Minibinder variants against a Methanoculleus bourgensis restriction endonuclease

The target is a restriction endonuclease from Methanoculleus bourgensis.

Target sequence: MGFFGKVGDFLNKVDETISSDPHIIGKRFEDHVESLFSTKWFTVVEKTHSAKVNQQRYVESSLNPDLIFRYNGPGGGTFAVECKYRSPASFNKKGMLELFKPGQLERYRKFSVQRNVPVFVIIELDAYAELDDGTMEDGPFMFNIPLSEIRYDALYPSVLEKYERPFNKPFFWKGGQLY

Starting binder sequence: MEDEEFSEEEAVERLAELARRYKTSDRRARREIIREMIRILRRMRRGGRHRLLVRLMIRIAARYLRRL

Computed backbone of the complex, before any changes:
Amino acid sequence: MGFFGKVGDFLNKVDETISSDPHIIGKRFEDHVESLFSTKWFTVVEKTHSAKVNQQRYVESSLNPDLIFRYNGPGGGTFAVECKYRSPASFNKKGMLELFKPGQLERYRKFSVQRNVPVFVIIELDAYAELDDGTMEDGPFMFNIPLSEIRYDALYPSVLEKYERPFNKPFFWKGGQLY
Amino acid sequence: MEDEEFSEEEAVERLAELARRYKTSDRRARREIIREMIRILRRMRRGGRHRLLVRLMIRIAARYLRRL
Repeated sequence: MGFFGKVGDFLNKVDETISSDPHIIGKRFEDHVESLFSTKWFTVVEKTHSAKVNQQRYVESSLNPDLIFRYNGPGGGTFAVECKYRSPASFNKKGMLELFKPGQLERYRKFSVQRNVPVFVIIELDAYAELDDGTMEDGPFMFNIPLSEIRYDALYPSVLEKYERPFNKPFFWKGGQLY
Repeated sequence: MEDEEFSEEEAVERLAELARRYKTSDRRARREIIREMIRILRRMRRGGRHRLLVRLMIRIAARYLRRL
């Protein structure tokens, strides 16, 4: 049993109660991510809500990433963003962060090919900001991972570390990549 | 100067033992256990290994210490 498996079991069991609804945290994070895209340089082309919000487009909207942006600057470009919130309880026994339900990753890959746009998965890990008074030991943790770098429904910590970014840094688009 | 005798393998085993003791401990003992866990995790962070997971564990441990 690896490092995270021995200690993670303890911390998951100790952290059994979450004071905030994960859906509220997830919606707050999506709004935060959108706010990091300057309206001067980015236009929201499409925005996807949960299946409960869009009855007439239920099936199709559930297959799409959260946001599709167009870059208004030189060279243009269109790309999609999928926002995910995860708590520490989402680490599995192999020490990987679970992100996708069965089939979801393949549907985003198909979306990317069909729309000819890259997809970026933007993740918040451990969003207990109300427990910190503005000066945290570390975190909240944020990652921006190109879909092309995701092979499995769960991510190794090394992949997360490679794509970690500051929580409040505005996004930039350059050369077909999101920064 | 860092402690030259620090072993990550021993640190992981010590953390696991502390986690087991936590469950059967009273409030005062739990506070002491979490402080010791944080000390060990901070030493692991200085070694640069498991950077994300170590950082996350420190954050969680500190949060629980404030609740006790």

All structures and effects described here come from computation, and none is measured by experiment.

1. L52M/R63Y is evaluated for its effect on binding, and the prediction is strongly unfavorable relative to the starting design. On binder helix 3, M52 still meets target F141, F143 and L160 but loses a backbone hydrogen bond to E161. Binder Y63 trades salt bridges with target D15 and D126 for contact with P88, and the pose shifts. Losing a positive charge beside two aspartates is a likely cost.

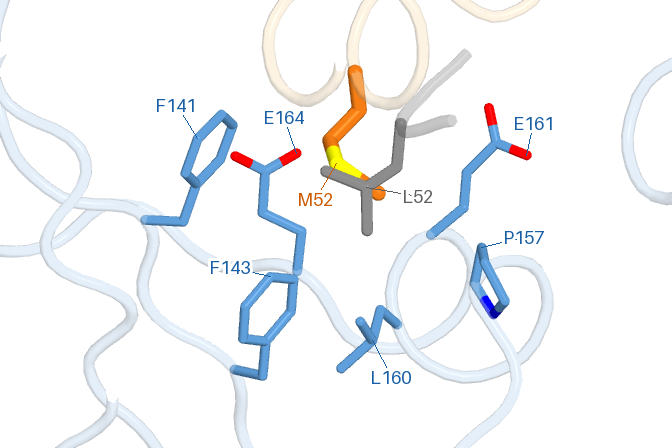
L52M, old side chain in gray and new in orange, with target F141, F143, L160 and E161 in blue. Throughout, dashed lines are the polar contacts of just the one model drawn; the discussion ignores those that don't recur across predictions.

2. A19Q/R59M is predicted to bind far more weakly than the starting design. Binder Q19 touches target F10, as the alanine does. Binder M59 stays against target F141 but cannot reproduce the arginine's salt bridge with D126 or its hydrogen bonds to the D126 and D138 backbones, which probably contributes to the drop.

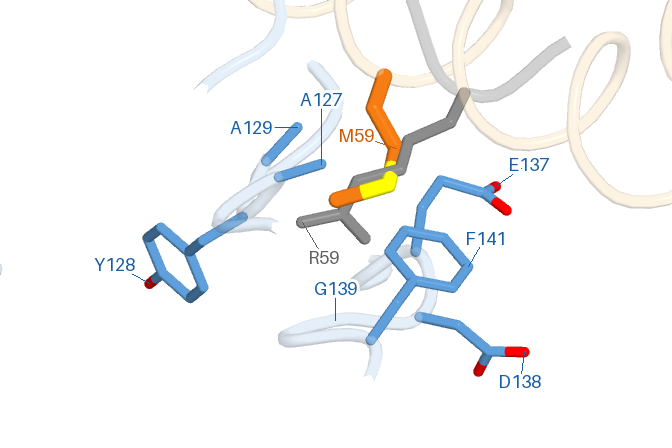
R59M with target Y128, E137, D138 and F141.

3. Variant R59Y/R63K behaves in the model as a severely compromised binder. It cannot be placed reliably, so its contacts are unknown. Both replaced arginines pair with target D126 in the starting design, and a lone lysine may be too little to stand in for them.

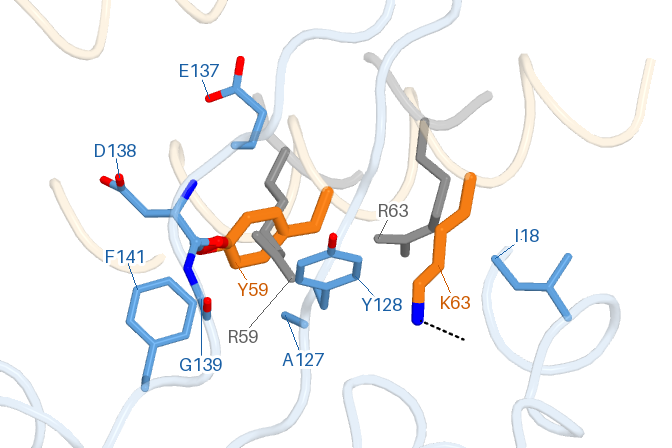
R59Y/R63K with target I18, Y128, D138 and F141.

4. For Y22M/R63Q, the predicted effect on binding is unfavorable. Binder position 22 loses its contact with target F10. Binder Q63 hydrogen-bonds to the backbone of target Y128 but gives up the salt bridges with D15 and D126, and a neutral amide may suit this acidic patch less well.

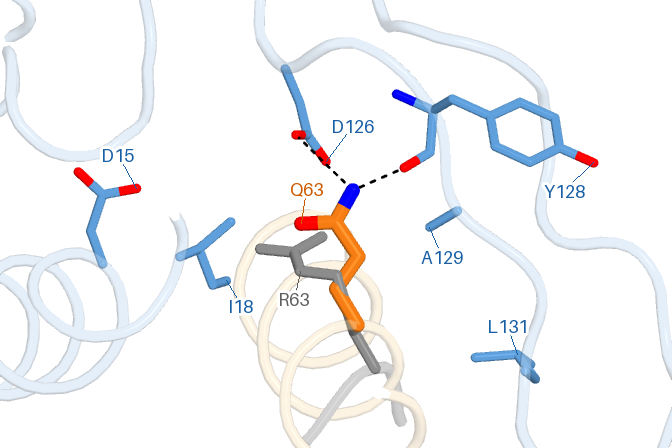
R63Q with target D15, D126, Y128 and A129.

5. R55M/L56Y is expected to bind much more weakly than the starting design, which is still the best so far. No dependable pose emerges. Methionine cannot make binder R55's salt bridges with target D138 and E164, and tyrosine may be too bulky for binder L56's place among target P88, F91, L125 and F141.

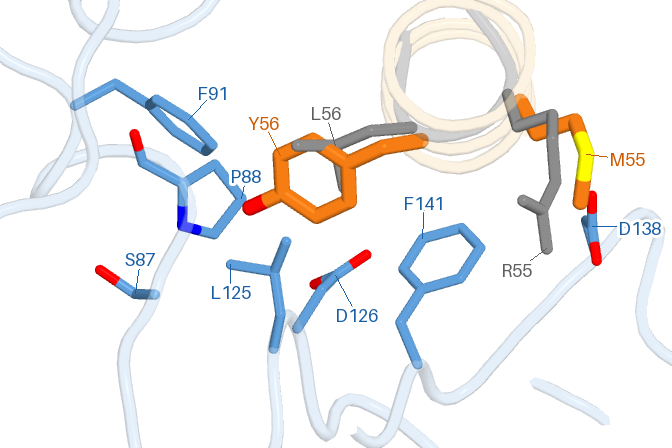
R55M/L56Y laid onto the earlier design's pose, with target P88, F91, L125, D138 and F141.

6. Variant A16E/L53M is modelled as an improved binder and becomes the best design so far. On binder helix 1, E16 lies against target K6 and V7, where the alanine only grazes V7. Binder M53 keeps the leucine's target partners, F3, F4, F91 and P157. Longer reach at 16 or a more flexible hydrophobic chain at 53 could explain the gain.

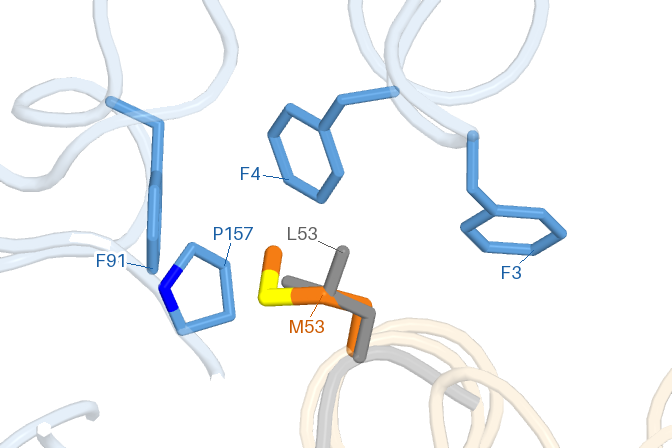
L53M with target F3, F4, F91 and P157.

7. M53F/R55A is evaluated against the best design so far, and the computed call is strongly unfavorable. Its position on the target is uncertain. A rigid ring may crowd the phenylalanines around binder position 53, while alanine, like methionine in variant 5, removes the charge that binder R55 offers target D138 and E164.

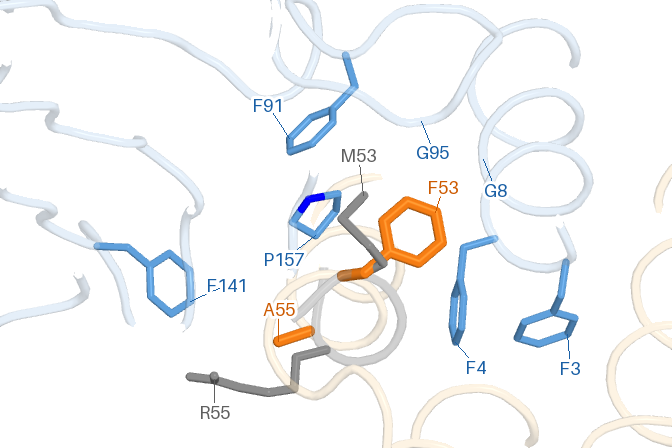
M53F/R55A with target F3, F4, F91, F141 and P157.

8. L15F/Y64K is predicted to bind about as strongly as the best design so far and is not kept. Binder F15 adds target F10 to its V7 contact, and binder K64 stays on target V14 and hydrogen-bonds to its backbone. Binder M53 and M57 both lose target F3, which may cancel these gains.

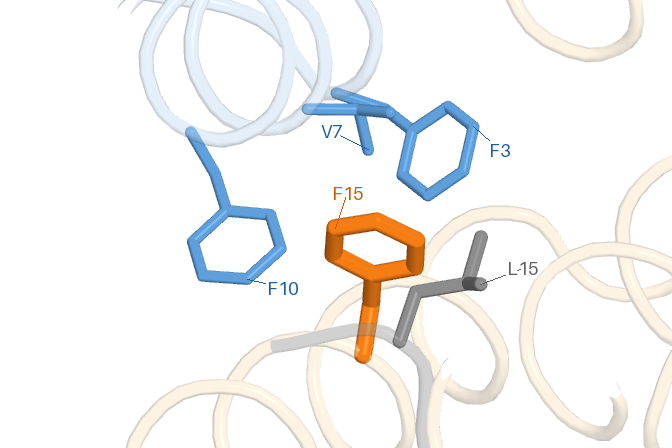
L15F with target F3, V7 and F10.

9. Variant L15I/L56A behaves as a severely compromised binder in the prediction, with no trustworthy pose to inspect. Isoleucine keeps binder position 15 hydrophobic, whereas alanine removes most of the side chain that sits among target P88, F91, L125 and F141. An unfilled pocket is a plausible cause, though neither replacement is tested alone.

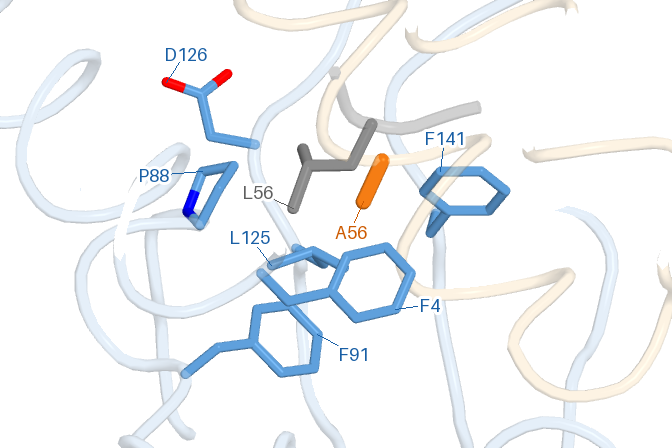
L56A with target P88, F91, L125, D126 and F141.

10. For L15N/R59K, the computed effect on binding is unfavorable. Binder N15 still meets target V7, now setting a polar group against a nonpolar one. Binder K59 keeps the salt bridge with target D126 but loses the hydrogen bonds to the D126, Y128 and D138 backbones, suggesting that arginine supplies more than charge here.

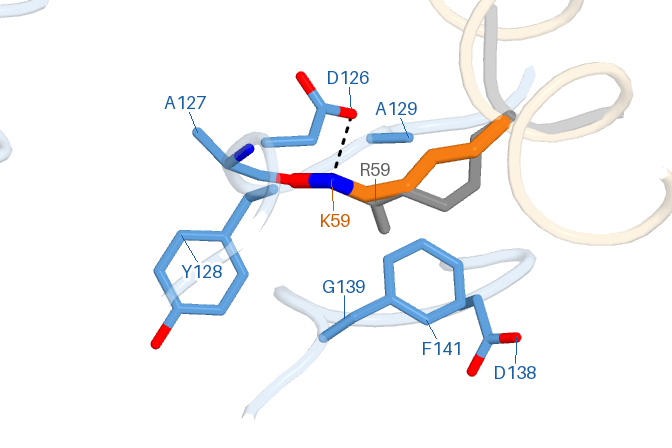
R59K with target D126, Y128, D138 and F141.

11. R45K/R66H is expected to bind about as well as the best design so far and is not carried forward. Both arginines only skim the target. Binder K45 forms salt bridges with target E137 and D138, and binder H66 rests on target L131. These added contacts do not explain the unchanged result.

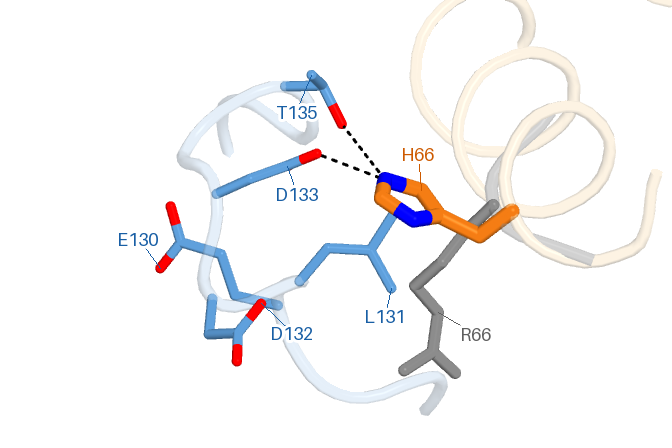
R66H with target L131, D132 and D133.

12. Variant M57Y/Y64A is modelled as an improved binder, and both replacements are carried forward. Binder Y57 keeps target F4 and L11 and exchanges F3 and V7 for G8, where the absent side chain may leave room for a ring. Binder A64 still reaches target V14, which binder Y22 now also touches, so a large residue seems unnecessary at 64.

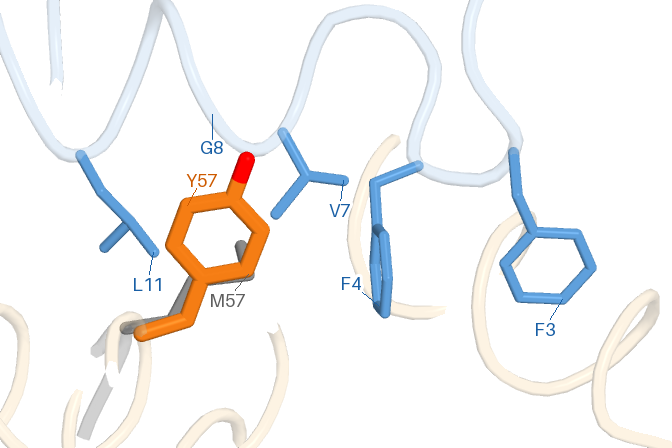
M57Y with target F4, V7, G8 and L11.

13. E8A/I60Q is evaluated for binding, and the prediction is favorable, making this the best design so far. Binder A8 keeps the contact with target F3. Binder Q60 retains the isoleucine's contacts with target L11, D15 and P88 and adds hydrogen bonds to N12 and D15. An amide plausibly suits this partly polar site, though removing a charge beside F3 may also help.

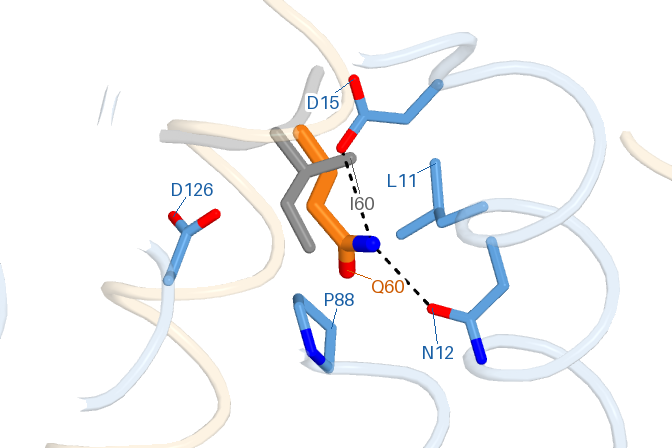
I60Q with target L11, N12, D15 and P88.

14. A8V/Y57T is predicted to bind far more weakly than the best design so far. Binder T57 keeps target F4 and L11 but no longer reaches V7 or G8. Binder V8 makes no consistent contact, and helix 1 loses further contacts with target F3, F4 and K6. Reduced coverage of the target's N-terminal segment is a likely cause.

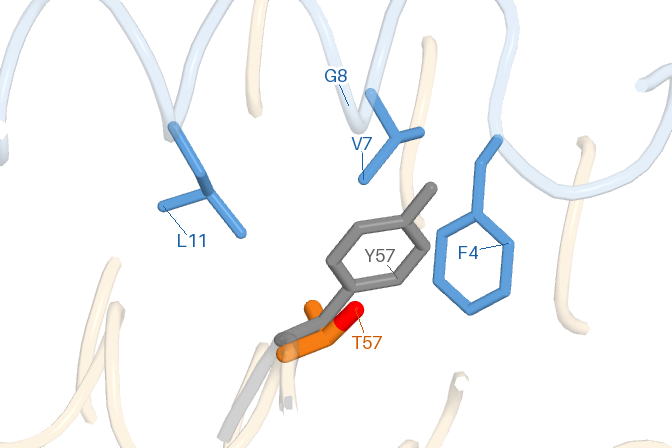
Y57T with target F4, V7, G8 and L11.

15. Variant I34T/R59Q is computed to be a severely compromised binder. On binder helix 2, the smaller, more polar T34 loses target F10. Binder Q59 stays on target F141, but its hydrogen bond moves from the G139 backbone to that of D138. Lost hydrophobic contact and lost charge near an acidic loop may both matter.

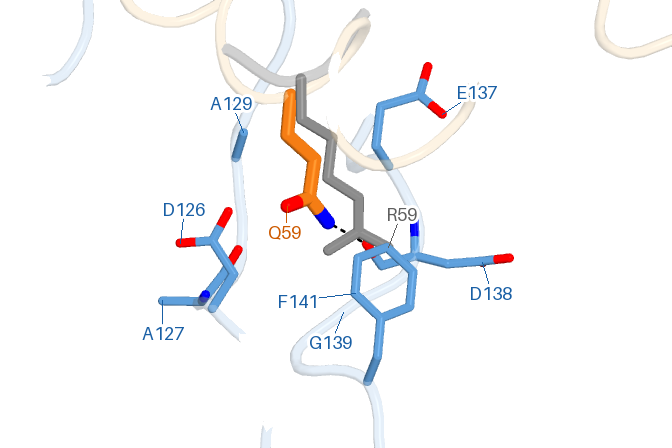
R59Q with target A129, D138, G139 and F141.

16. For M37F/A61V, the predicted effect on binding is strongly unfavorable. Binder F37 adds target V7 and L11 to its F10 contact, and binder V61 meets target L11 more fully. However, binder L52 loses target L125, and binder R59 loses its hydrogen bond to target G139. The extra bulk may keep helix 3 from seating well.

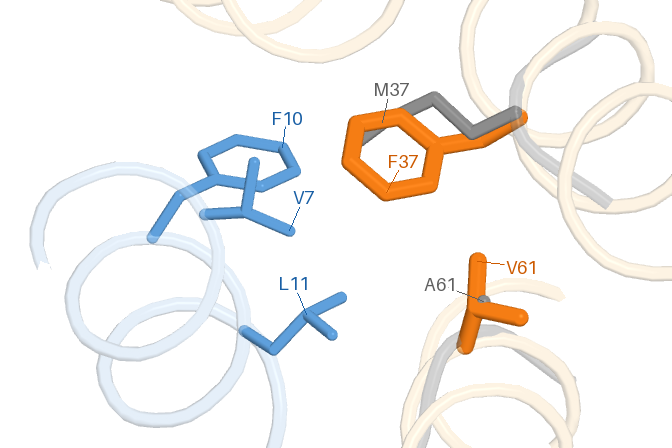
M37F/A61V with target V7, F10 and L11.

17. A19M/Q60H is expected to bind much more weakly than the best design so far. Binder H60 keeps the hydrogen bond to target N12 but loses D15. Binder M19 adds target V7 to F10, while other helix 1 residues lose contacts with target F3 and F4. The missing hydrogen bond, crowding at 19, or both could be responsible.

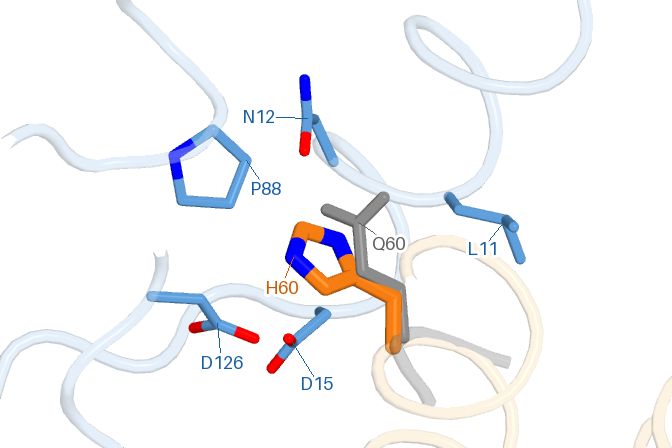
Q60H with target L11, N12, D15 and P88.

The best design overall is variant 13, which carries E8A/A16E/L53M/M57Y/I60Q/Y64A. It is predicted to bind far better than the starting design, and its interface is modelled with confidence.

Final binder sequence: MEDEEFSAEEAVERLEELARRYKTSDRRARREIIREMIRILRRMRRGGRHRLMVRLYIRQAARALRRL

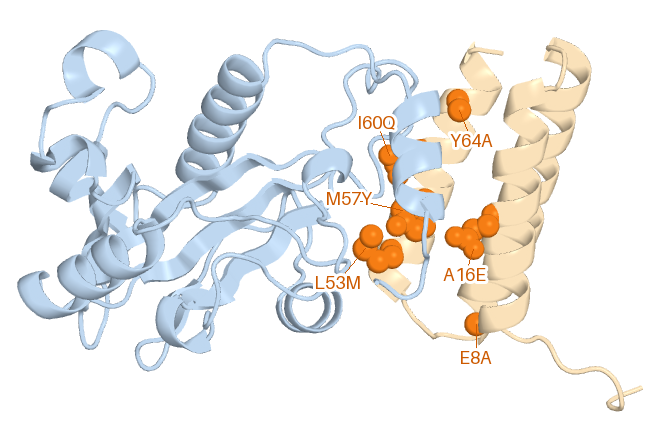
The final complex, with the target in pale blue, the binder in pale orange and side chains that differ from the start as orange spheres.

The predictions favor an interface carried mainly by binder helix 3, although replacements always come in pairs, so each positional preference is an inference. Hydrophobic, non-aromatic side chains at binder 52, 53 and 56 (L, M and L) cover target F91, L125, F141, F143 and P157. Arginine is preferred at binder 55, 59 and 63, where it reaches target E164, the G139 backbone, and D15 and D126, respectively. Tyrosine at binder 57 suits the surface around target G8, and glutamine at 60 can bond to both target N12 and D15. Binder helices 1 and 2 add mostly nonpolar cover for target F3, F4, V7 and F10, with binder E16 reaching the backbone of target K6, and alanine suffices at binder 64.

The predictions disfavor replacing those three binder arginines, even with lysine at 59 or 63. They also weigh against shrinking or enlarging L56, shortening Y57, placing histidine at 60, and adding bulk at 19 or at 37 and 61 together. New contacts appear to offer little when they cost established ones elsewhere.